# Designing a minibinder for a PadR transcription regulator

The target was a bacterial protein, the transcription regulator PadR N-terminal domain-containing protein.

Target sequence: MIRDIFLGFIRVHLLYHASKEAIFGLDMIRELERHGYQLSPGTLYPILHKLESEGYLTSEKRVFSGKVRKYYRTSDSGNEALKMATIQVVELIREIGIN

Starting binder: SNSREQLIELLNNYRKIHEKSDDKEAAIEDLIEDYHIFMFDLYEELVGKLSMEEIQEIFAEHEQMFKDVIAELKQ

Predicted structure:
């Protein structure tokens, strides 16, 4: 149960950050660490793959410093999902612990 | 598996690069980036072919190999 809740929060984080700028997976691991989530490739990459396969993220390959990186952006349907999730998070906080 | 041998080769190449490098921290950052690119490409190769449990076992082993080399290079 608690693992599923944290995975849900991680998905929202990914949708939010990829909505602001194109995101490479290593940068996302480092960003989530700043928020207290210790993620391995074995945890993060399945989440990214699933979000893309469900249509919430799109990706493209770019060359950076002579290396090919896969960058993610939140799709239009991903932005709709983020908006809906944000509304529900605010409602949840209001219900259980707003002050 | 074949990915284990490929990772060993990648890690050994970076030991040599780090040894010769004038900027040890930059060499370590390059290793970190290439490791993540390698692991992402590996995930895409394995998804749909192996169970998630099998993938997680491979990834745990590879991550430990990577962490061991990072610790070695930072000594």
């Amino acid at each position: 149960m608690i693992r599923d809740i944290f995975l849900g929060f991680i998905r929202v984080h990914l949708l939010y950050h990829a909505s602001k700028e194109a995101i490479f997976g290593l940068d996302m691991i480092r960003e989530l660490e700043r928020h207290g989530y210790q993620l391995s490739p074995g945890t993060l990459y399945p989440i990214l793959h699933k979000l893309e396969s469900e249509g919430y993220l799109t990706s493209e390959k770019r060359v950076f410093s002579g290396k090919v990186r896969k960058y993610y952006r939140t799709s239009d349907s991903g932005n709709e999902a983020l908006k809906m999730a944000t509304i529900q998070v605010v409602e949840l906080i209001r219900e259980i612990g707003i002050n | 598996s074949n990915s284990r041998e490929q990772l060993i080769e990648l890690l050994n190449n970076y030991r040599k690069i780090h040894e010769k490098s004038d900027d040890k921290e930059a060499a370590i950052e390059d290793l970190i980036e290439d490791y993540h690119i390698f692991m992402f490409d590996l995930y895409e190769e394995l998804v749909g072919k192996l169970s998630m449990e099998e993938i997680q076992e491979i990834f745990a082993e590879h991550e430990q190999m990577f962490k061991d080399v990072i610790a070695e290079l930072k000594q």

All structures and binding outcomes here were estimated by computation, and none was measured.

## Around the target's Pro41 and Tyr45

The first variant put leucine in place of both Ile32 and Phe59 of the binder. Predicted binding was reduced, so the starting design remained the baseline. Leu32 only grazed the target's Leu26, where isoleucine had packed, and Leu59 kept the target's Gly42 but lost Pro41. Both patches may have been less well covered.

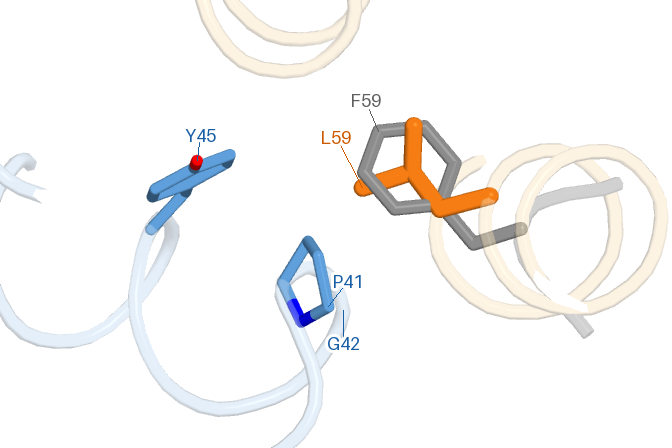
Leucine in place of Phe59 near the target's Pro41, Gly42 and Tyr45, with the old side chain gray, the new one orange and target residues blue. These views use one predicted model apiece and draw its polar contacts as dashes; a bond that most other predictions lack is treated as absent in the text.

Glutamate in place of Ser1 and asparagine in place of Phe40 were expected to help, and this variant became the baseline. Position 1 made no lasting contact. Phe40 had lain against the target's Tyr45, Lys70 and Tyr72; the smaller Asn40 kept Tyr45 and hydrogen-bonded to Tyr72, suggesting that this spot suited a polar group. The binder's Tyr14 also gained a hydrogen bond to the target's Lys67.

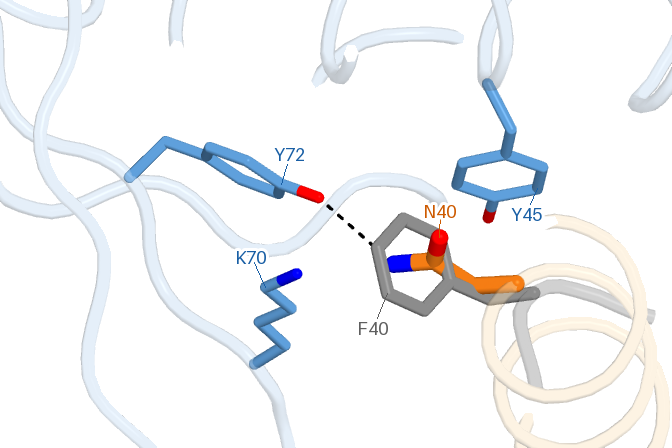
Asparagine in place of Phe40, with the target's Tyr45, Lys70 and Tyr72.

With phenylalanine in place of His36, valine in place of Met39 and valine in place of Glu63, the binder was expected to be far weaker. It had no reliable placement on the target. All the replaced residues had been near the target's Pro41, and His36 had hydrogen-bonded to the target's Tyr45, which a phenylalanine side chain cannot do.

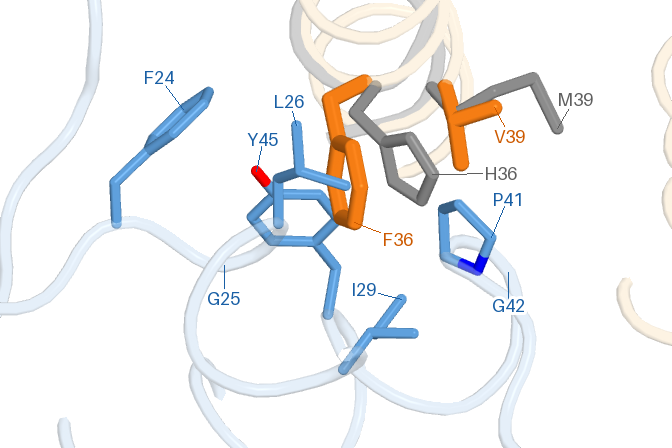
Phenylalanine in place of His36 and valine in place of Met39, near the target's Leu26, Pro41 and Tyr45.

## Along the binder's second helix

Next came aspartate in place of Ile32, phenylalanine in place of Glu33 and isoleucine in place of Tyr35. Predicted binding fell sharply, leaving no trustworthy complex. The old residues had covered the target's Leu26, paired with its Arg69 and touched its Pro41, respectively. A charge beside the greasy leucine was one plausible problem.

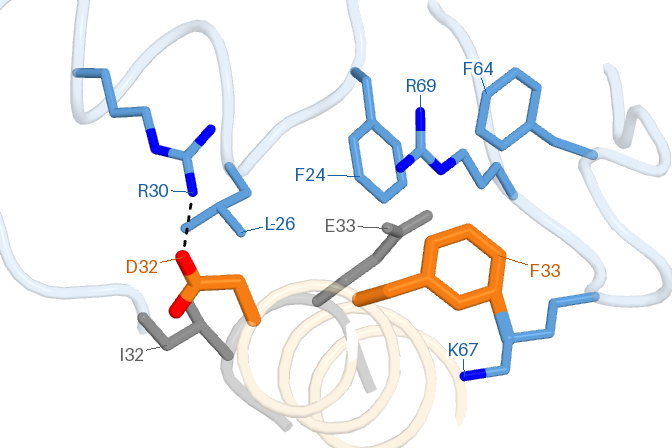
Aspartate in place of Ile32 and phenylalanine in place of Glu33, near the target's Phe24, Leu26 and Arg69.

Isoleucine in place of Glu44, with glutamate in place of Gln56, was expected to hurt badly. The docking became uncertain. Glu44 had bonded to the target's His49 and Lys70, which a hydrocarbon side chain cannot do. Gln56 had hydrogen-bonded to the backbone of the target's Gly42, and glutamate lacks its donor group.

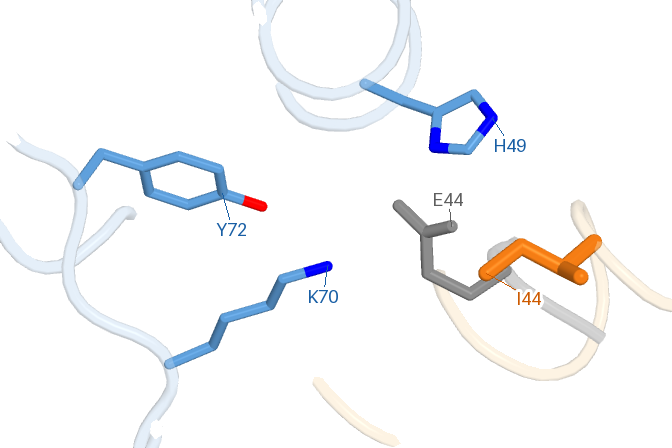
Isoleucine in place of Glu44, with the target's His49, Lys70 and Tyr72.

A variant with isoleucine in place of His36 and lysine in place of Glu63 was expected to be a much weaker binder, with no dependable position. Glu63 had only brushed the target's Pro41, so the likelier cause was losing histidine's flat ring and its hydrogen bond to the target's Tyr45.

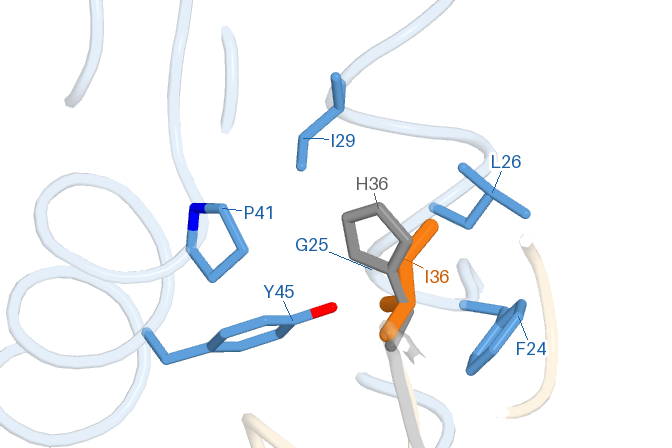
Isoleucine in place of His36, overlaid on the baseline pose near the target's Leu26, Pro41 and Tyr45.

Tyrosine in place of Asp41, lysine in place of Glu44 and alanine in place of Val47 greatly reduced predicted binding. No convincing complex emerged. Asp41 had made little contact, but Glu44 and Val47 had both rested on the target's His49, and the new lysine may have been repelled by the target's Lys70.

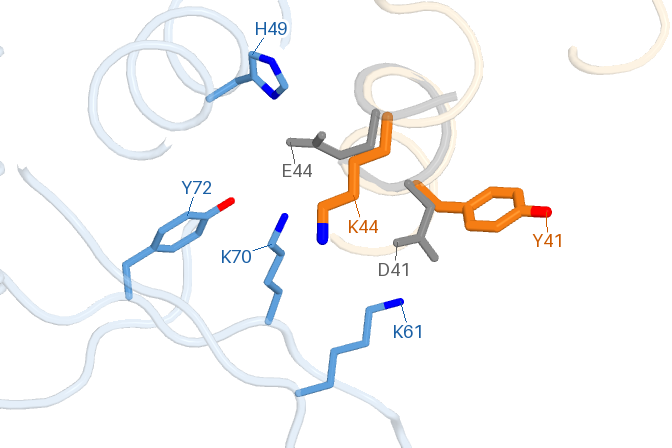
Lysine in place of Glu44 and tyrosine in place of Asp41, overlaid on the baseline pose near the target's His49, Lys61 and Lys70.

## Near the target's Phe24 and Lys67

Threonine in place of Ile37 and glutamate in place of Met52 improved predicted binding, and both were carried forward. Ile37 had pressed on the target's Phe24 and Lys67, whereas Thr37 only skimmed Phe24, Val68 and Arg69. Position 52 remained marginal. The binder's His36 newly reached the target's Ile29, but the contacts did not clearly explain the gain.

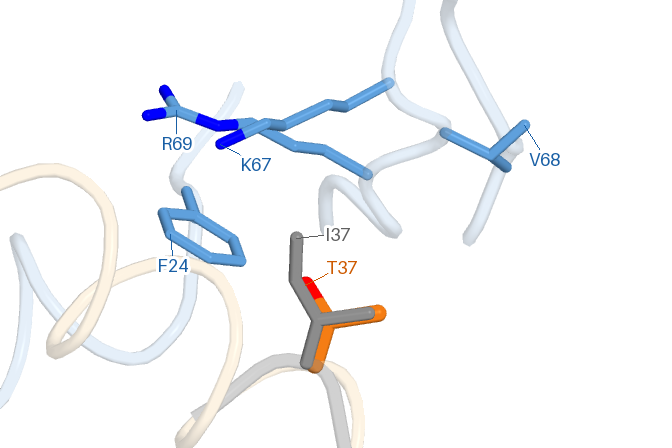
Threonine in place of Ile37, with the target's Phe24, Lys67, Val68 and Arg69.

Valine in place of His18, alanine in place of Glu33 and arginine in place of Lys74 gave what was expected to be a stronger binder, the new baseline. Positions 18 and 74 had no stable target contacts. Ala33 still touched the target's Phe24 but gave up Leu26 and the salt bridge to Arg69. That bridge was evidently dispensable, though the source of the improvement was unclear.

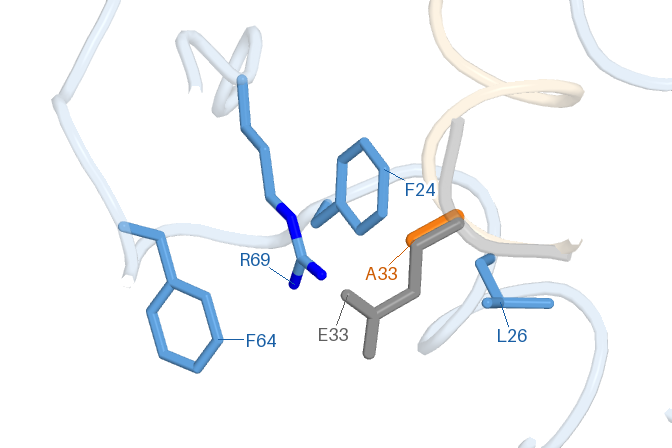
Alanine in place of Glu33, with the target's Phe24, Leu26 and Arg69.

Phenylalanine in place of Glu29 and serine in place of Asp34 were expected to hurt. The acids had formed salt bridges with the target's Arg30 and Lys67. Phe29 still lay against the arginine and Ser34 hardly reached the lysine, but neither offered a complementary charge, which probably mattered.

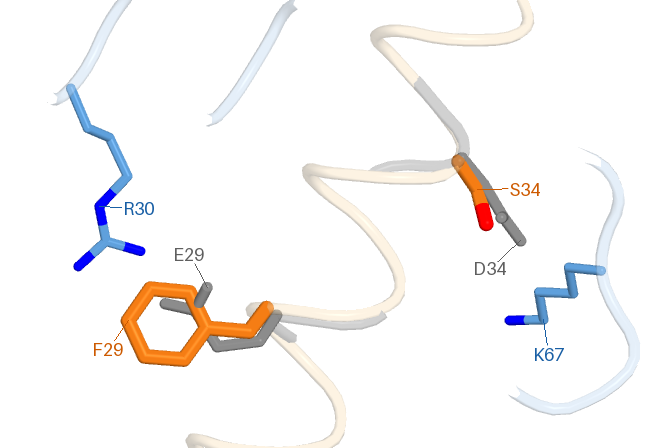
Phenylalanine in place of Glu29 and serine in place of Asp34, with the target's Arg30 and Lys67.

## Over the target's Pro41 and Gly42

Predicted binding was reduced with leucine in place of Met39, aspartate in place of Glu52 and methionine in place of Phe59. Leu39 preserved contact with the target's Pro41, and Asp52 lost only a faint touch. Met59, like leucine earlier, held the target's Gly42 but not Pro41, suggesting that a broad ring spanned them better.

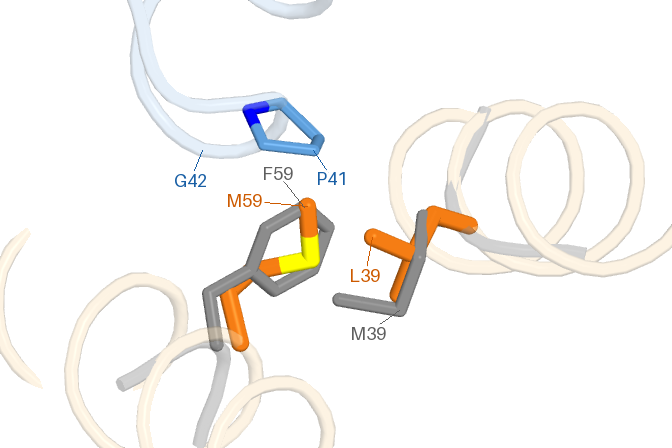
Methionine in place of Phe59 and leucine in place of Met39, with the target's Pro41 and Gly42.

Glycine in place of Glu44, tyrosine in place of Phe59 and proline in place of Glu63 were expected to weaken binding severely. The binder could not be placed with confidence. Glycine removed the side chain that bonded to the target's His49, and tyrosine added a hydroxyl near its Pro41. Glycine and proline may also have destabilized their helices.

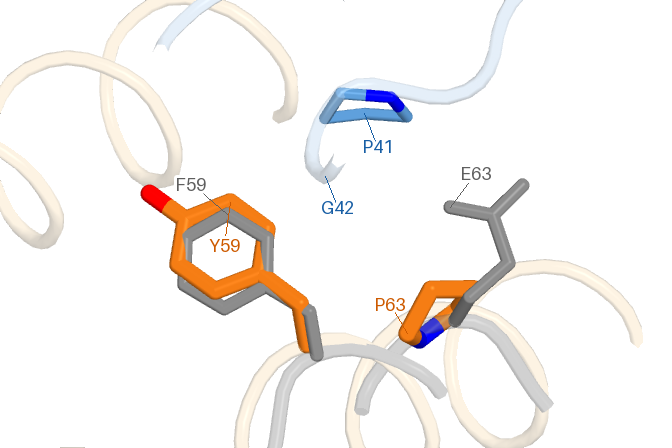
Tyrosine in place of Phe59 and proline in place of Glu63, with the target's Pro41 and Gly42.

## The target's Lys67 and Arg30

Phenylalanine in place of Tyr14 and methionine in place of Asp34 caused a large drop in predicted binding. Met34 still leaned on the target's Lys67, but the salt bridge was gone, as was the hydrogen bond from Tyr14's hydroxyl. That lysine appeared to need polar partners.

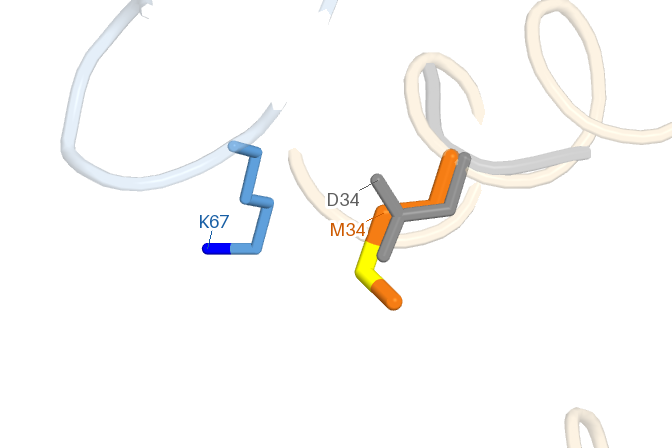
Methionine in place of Asp34, beside the target's Lys67.

With glutamate in place of Ile32 and tyrosine in place of Asp34, the design was expected to be a weaker binder. Glu32 traded packing on the target's Leu26 for a salt bridge to its Arg30, while Tyr34 touched the target's Lys67 without pairing with its charge. The new bridge apparently did not cover the losses.

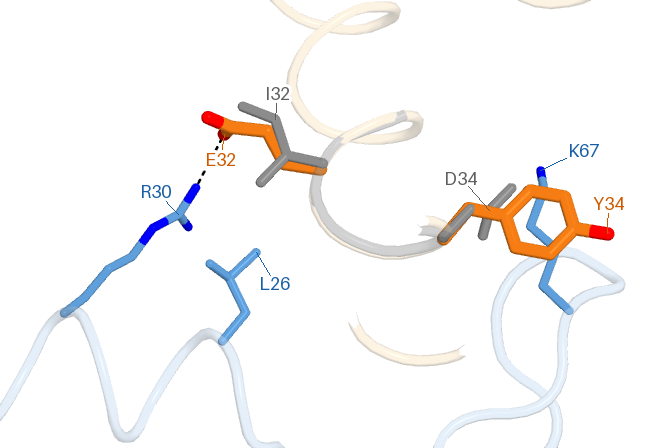
Glutamate in place of Ile32 and tyrosine in place of Asp34, with the target's Leu26, Arg30 and Lys67.

## Both sides of the target's Tyr45

Valine in place of His36 and tryptophan in place of Tyr43 were expected to hurt greatly, and no credible arrangement remained. His36 had nestled among the target's Leu26, Ile29, Pro41 and Tyr45, and Tyr43 against its Tyr45, Pro46 and His49. Valine could not hydrogen-bond as histidine had, and tryptophan may have been too bulky.

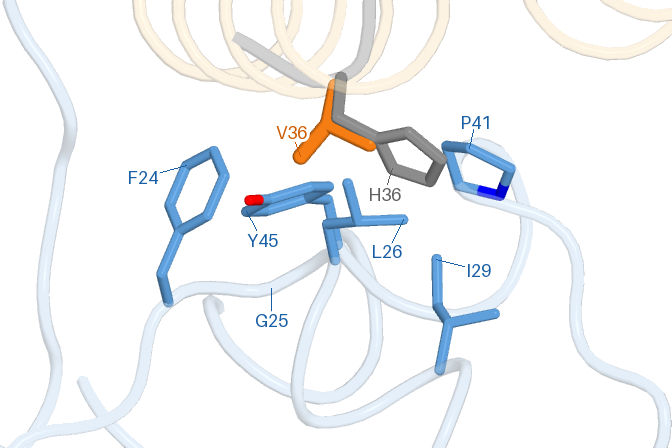
Valine in place of His36, near the target's Leu26, Ile29, Pro41 and Tyr45.

Lysine in place of Asp22, glutamate in place of Ala33 and glutamine in place of Asn40 left predicted binding much reduced. Position 22 stayed off the interface, Glu33 regained the target's Arg69, and Gln40 still bonded to its Tyr72. However, the binder's Tyr14, His36 and Glu44 each lost a contact, so the longer side chains may have disturbed the fit.

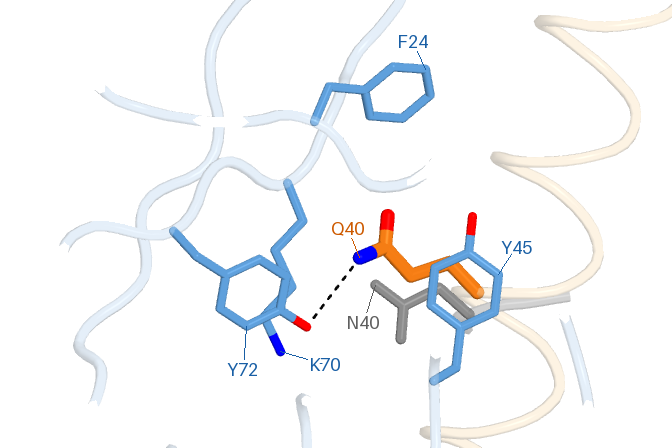
Glutamine in place of Asn40, with the target's Phe24, Tyr45, Lys70 and Tyr72.

A far weaker binder was expected from valine in place of Thr37 and arginine in place of Phe59. The binder docked differently, with Val37 now against the target's Tyr45 and Lys70. Arg59 made no lasting contact, perhaps because a charged chain suited the target's nonpolar Pro41 and Gly42 poorly.

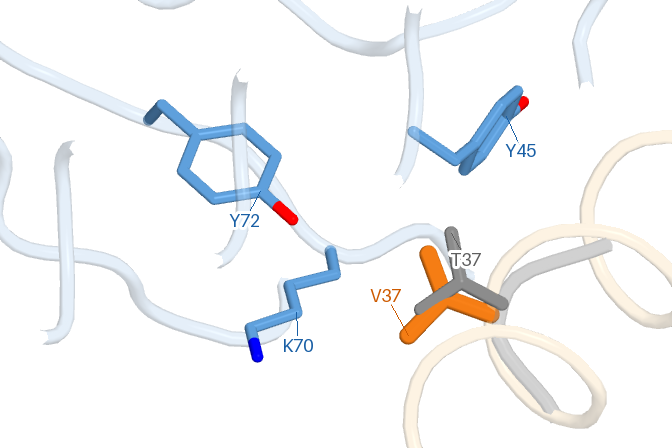
Valine in place of Thr37, with the baseline overlaid on the new pose near the target's Tyr45, Lys70 and Tyr72.

Alanine in place of Ile32 and isoleucine in place of Tyr43 reduced predicted binding steeply. Ala32 scarcely reached the target's Leu26. Ile43 kept the target's Tyr45 and Pro46 but lost His49, as did the binder's Glu44. The smaller side chains probably left both patches underfilled.

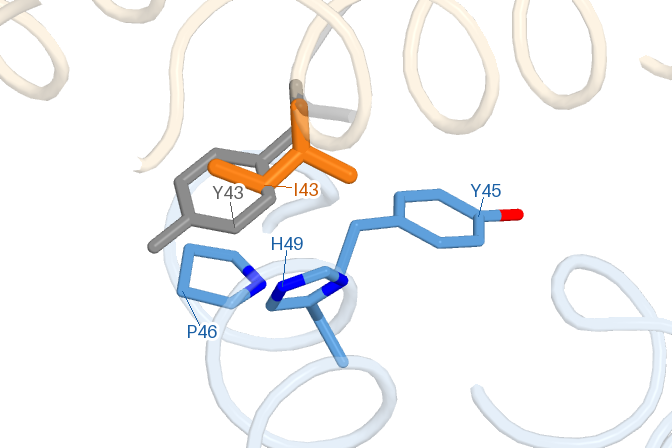
Isoleucine in place of Tyr43, with the target's Tyr45, Pro46 and His49.

## What this target wants from a binder

The best design carried Glu1, Val18, Ala33, Thr37, Asn40, Glu52 and Arg74. It had a confidently modelled interface and was expected to be a much stronger binder than the start.

Final binder: ENSREQLIELLNNYRKIVEKSDDKEAAIEDLIADYHTFMNDLYEELVGKLSEEEIQEIFAEHEQMFKDVIAELRQ

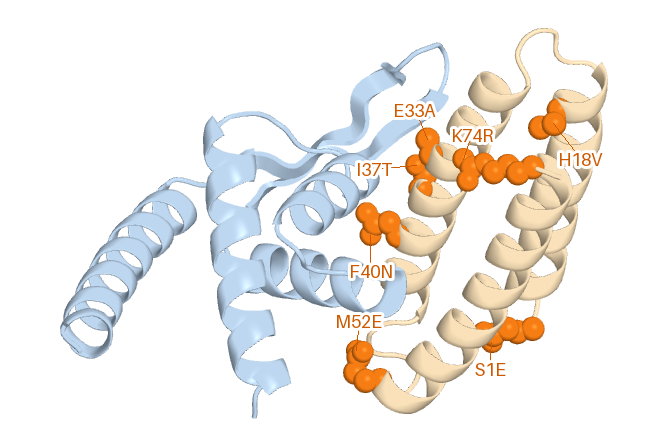
The final complex, with the target pale blue, the binder pale orange and side chains that differ from the start as orange spheres.

Swaps always came in groups, so preferences at single positions are inferences. The predictions favored a core of the binder's His36, hydrogen-bonded to the target's Tyr45, with Ile32 on the target's Leu26, Tyr43 across its Tyr45, Pro46 and His49, and Phe59 over its Pro41 and Gly42.

Around that core, they favored matched polar groups: the binder's Tyr14 and Asp34 for the target's Lys67, Glu29 for its Arg30, Asn40 for its Tyr72, Glu44 for its His49 and Gln56 for its Gly42 backbone. Small side chains suited binder positions 33 and 37.

The predictions argued against nonpolar replacements for His36, removing the acid at 34 or 44, charging or shrinking position 32, and replacing Tyr43 or Phe59. An extra salt bridge did not guarantee better predicted binding.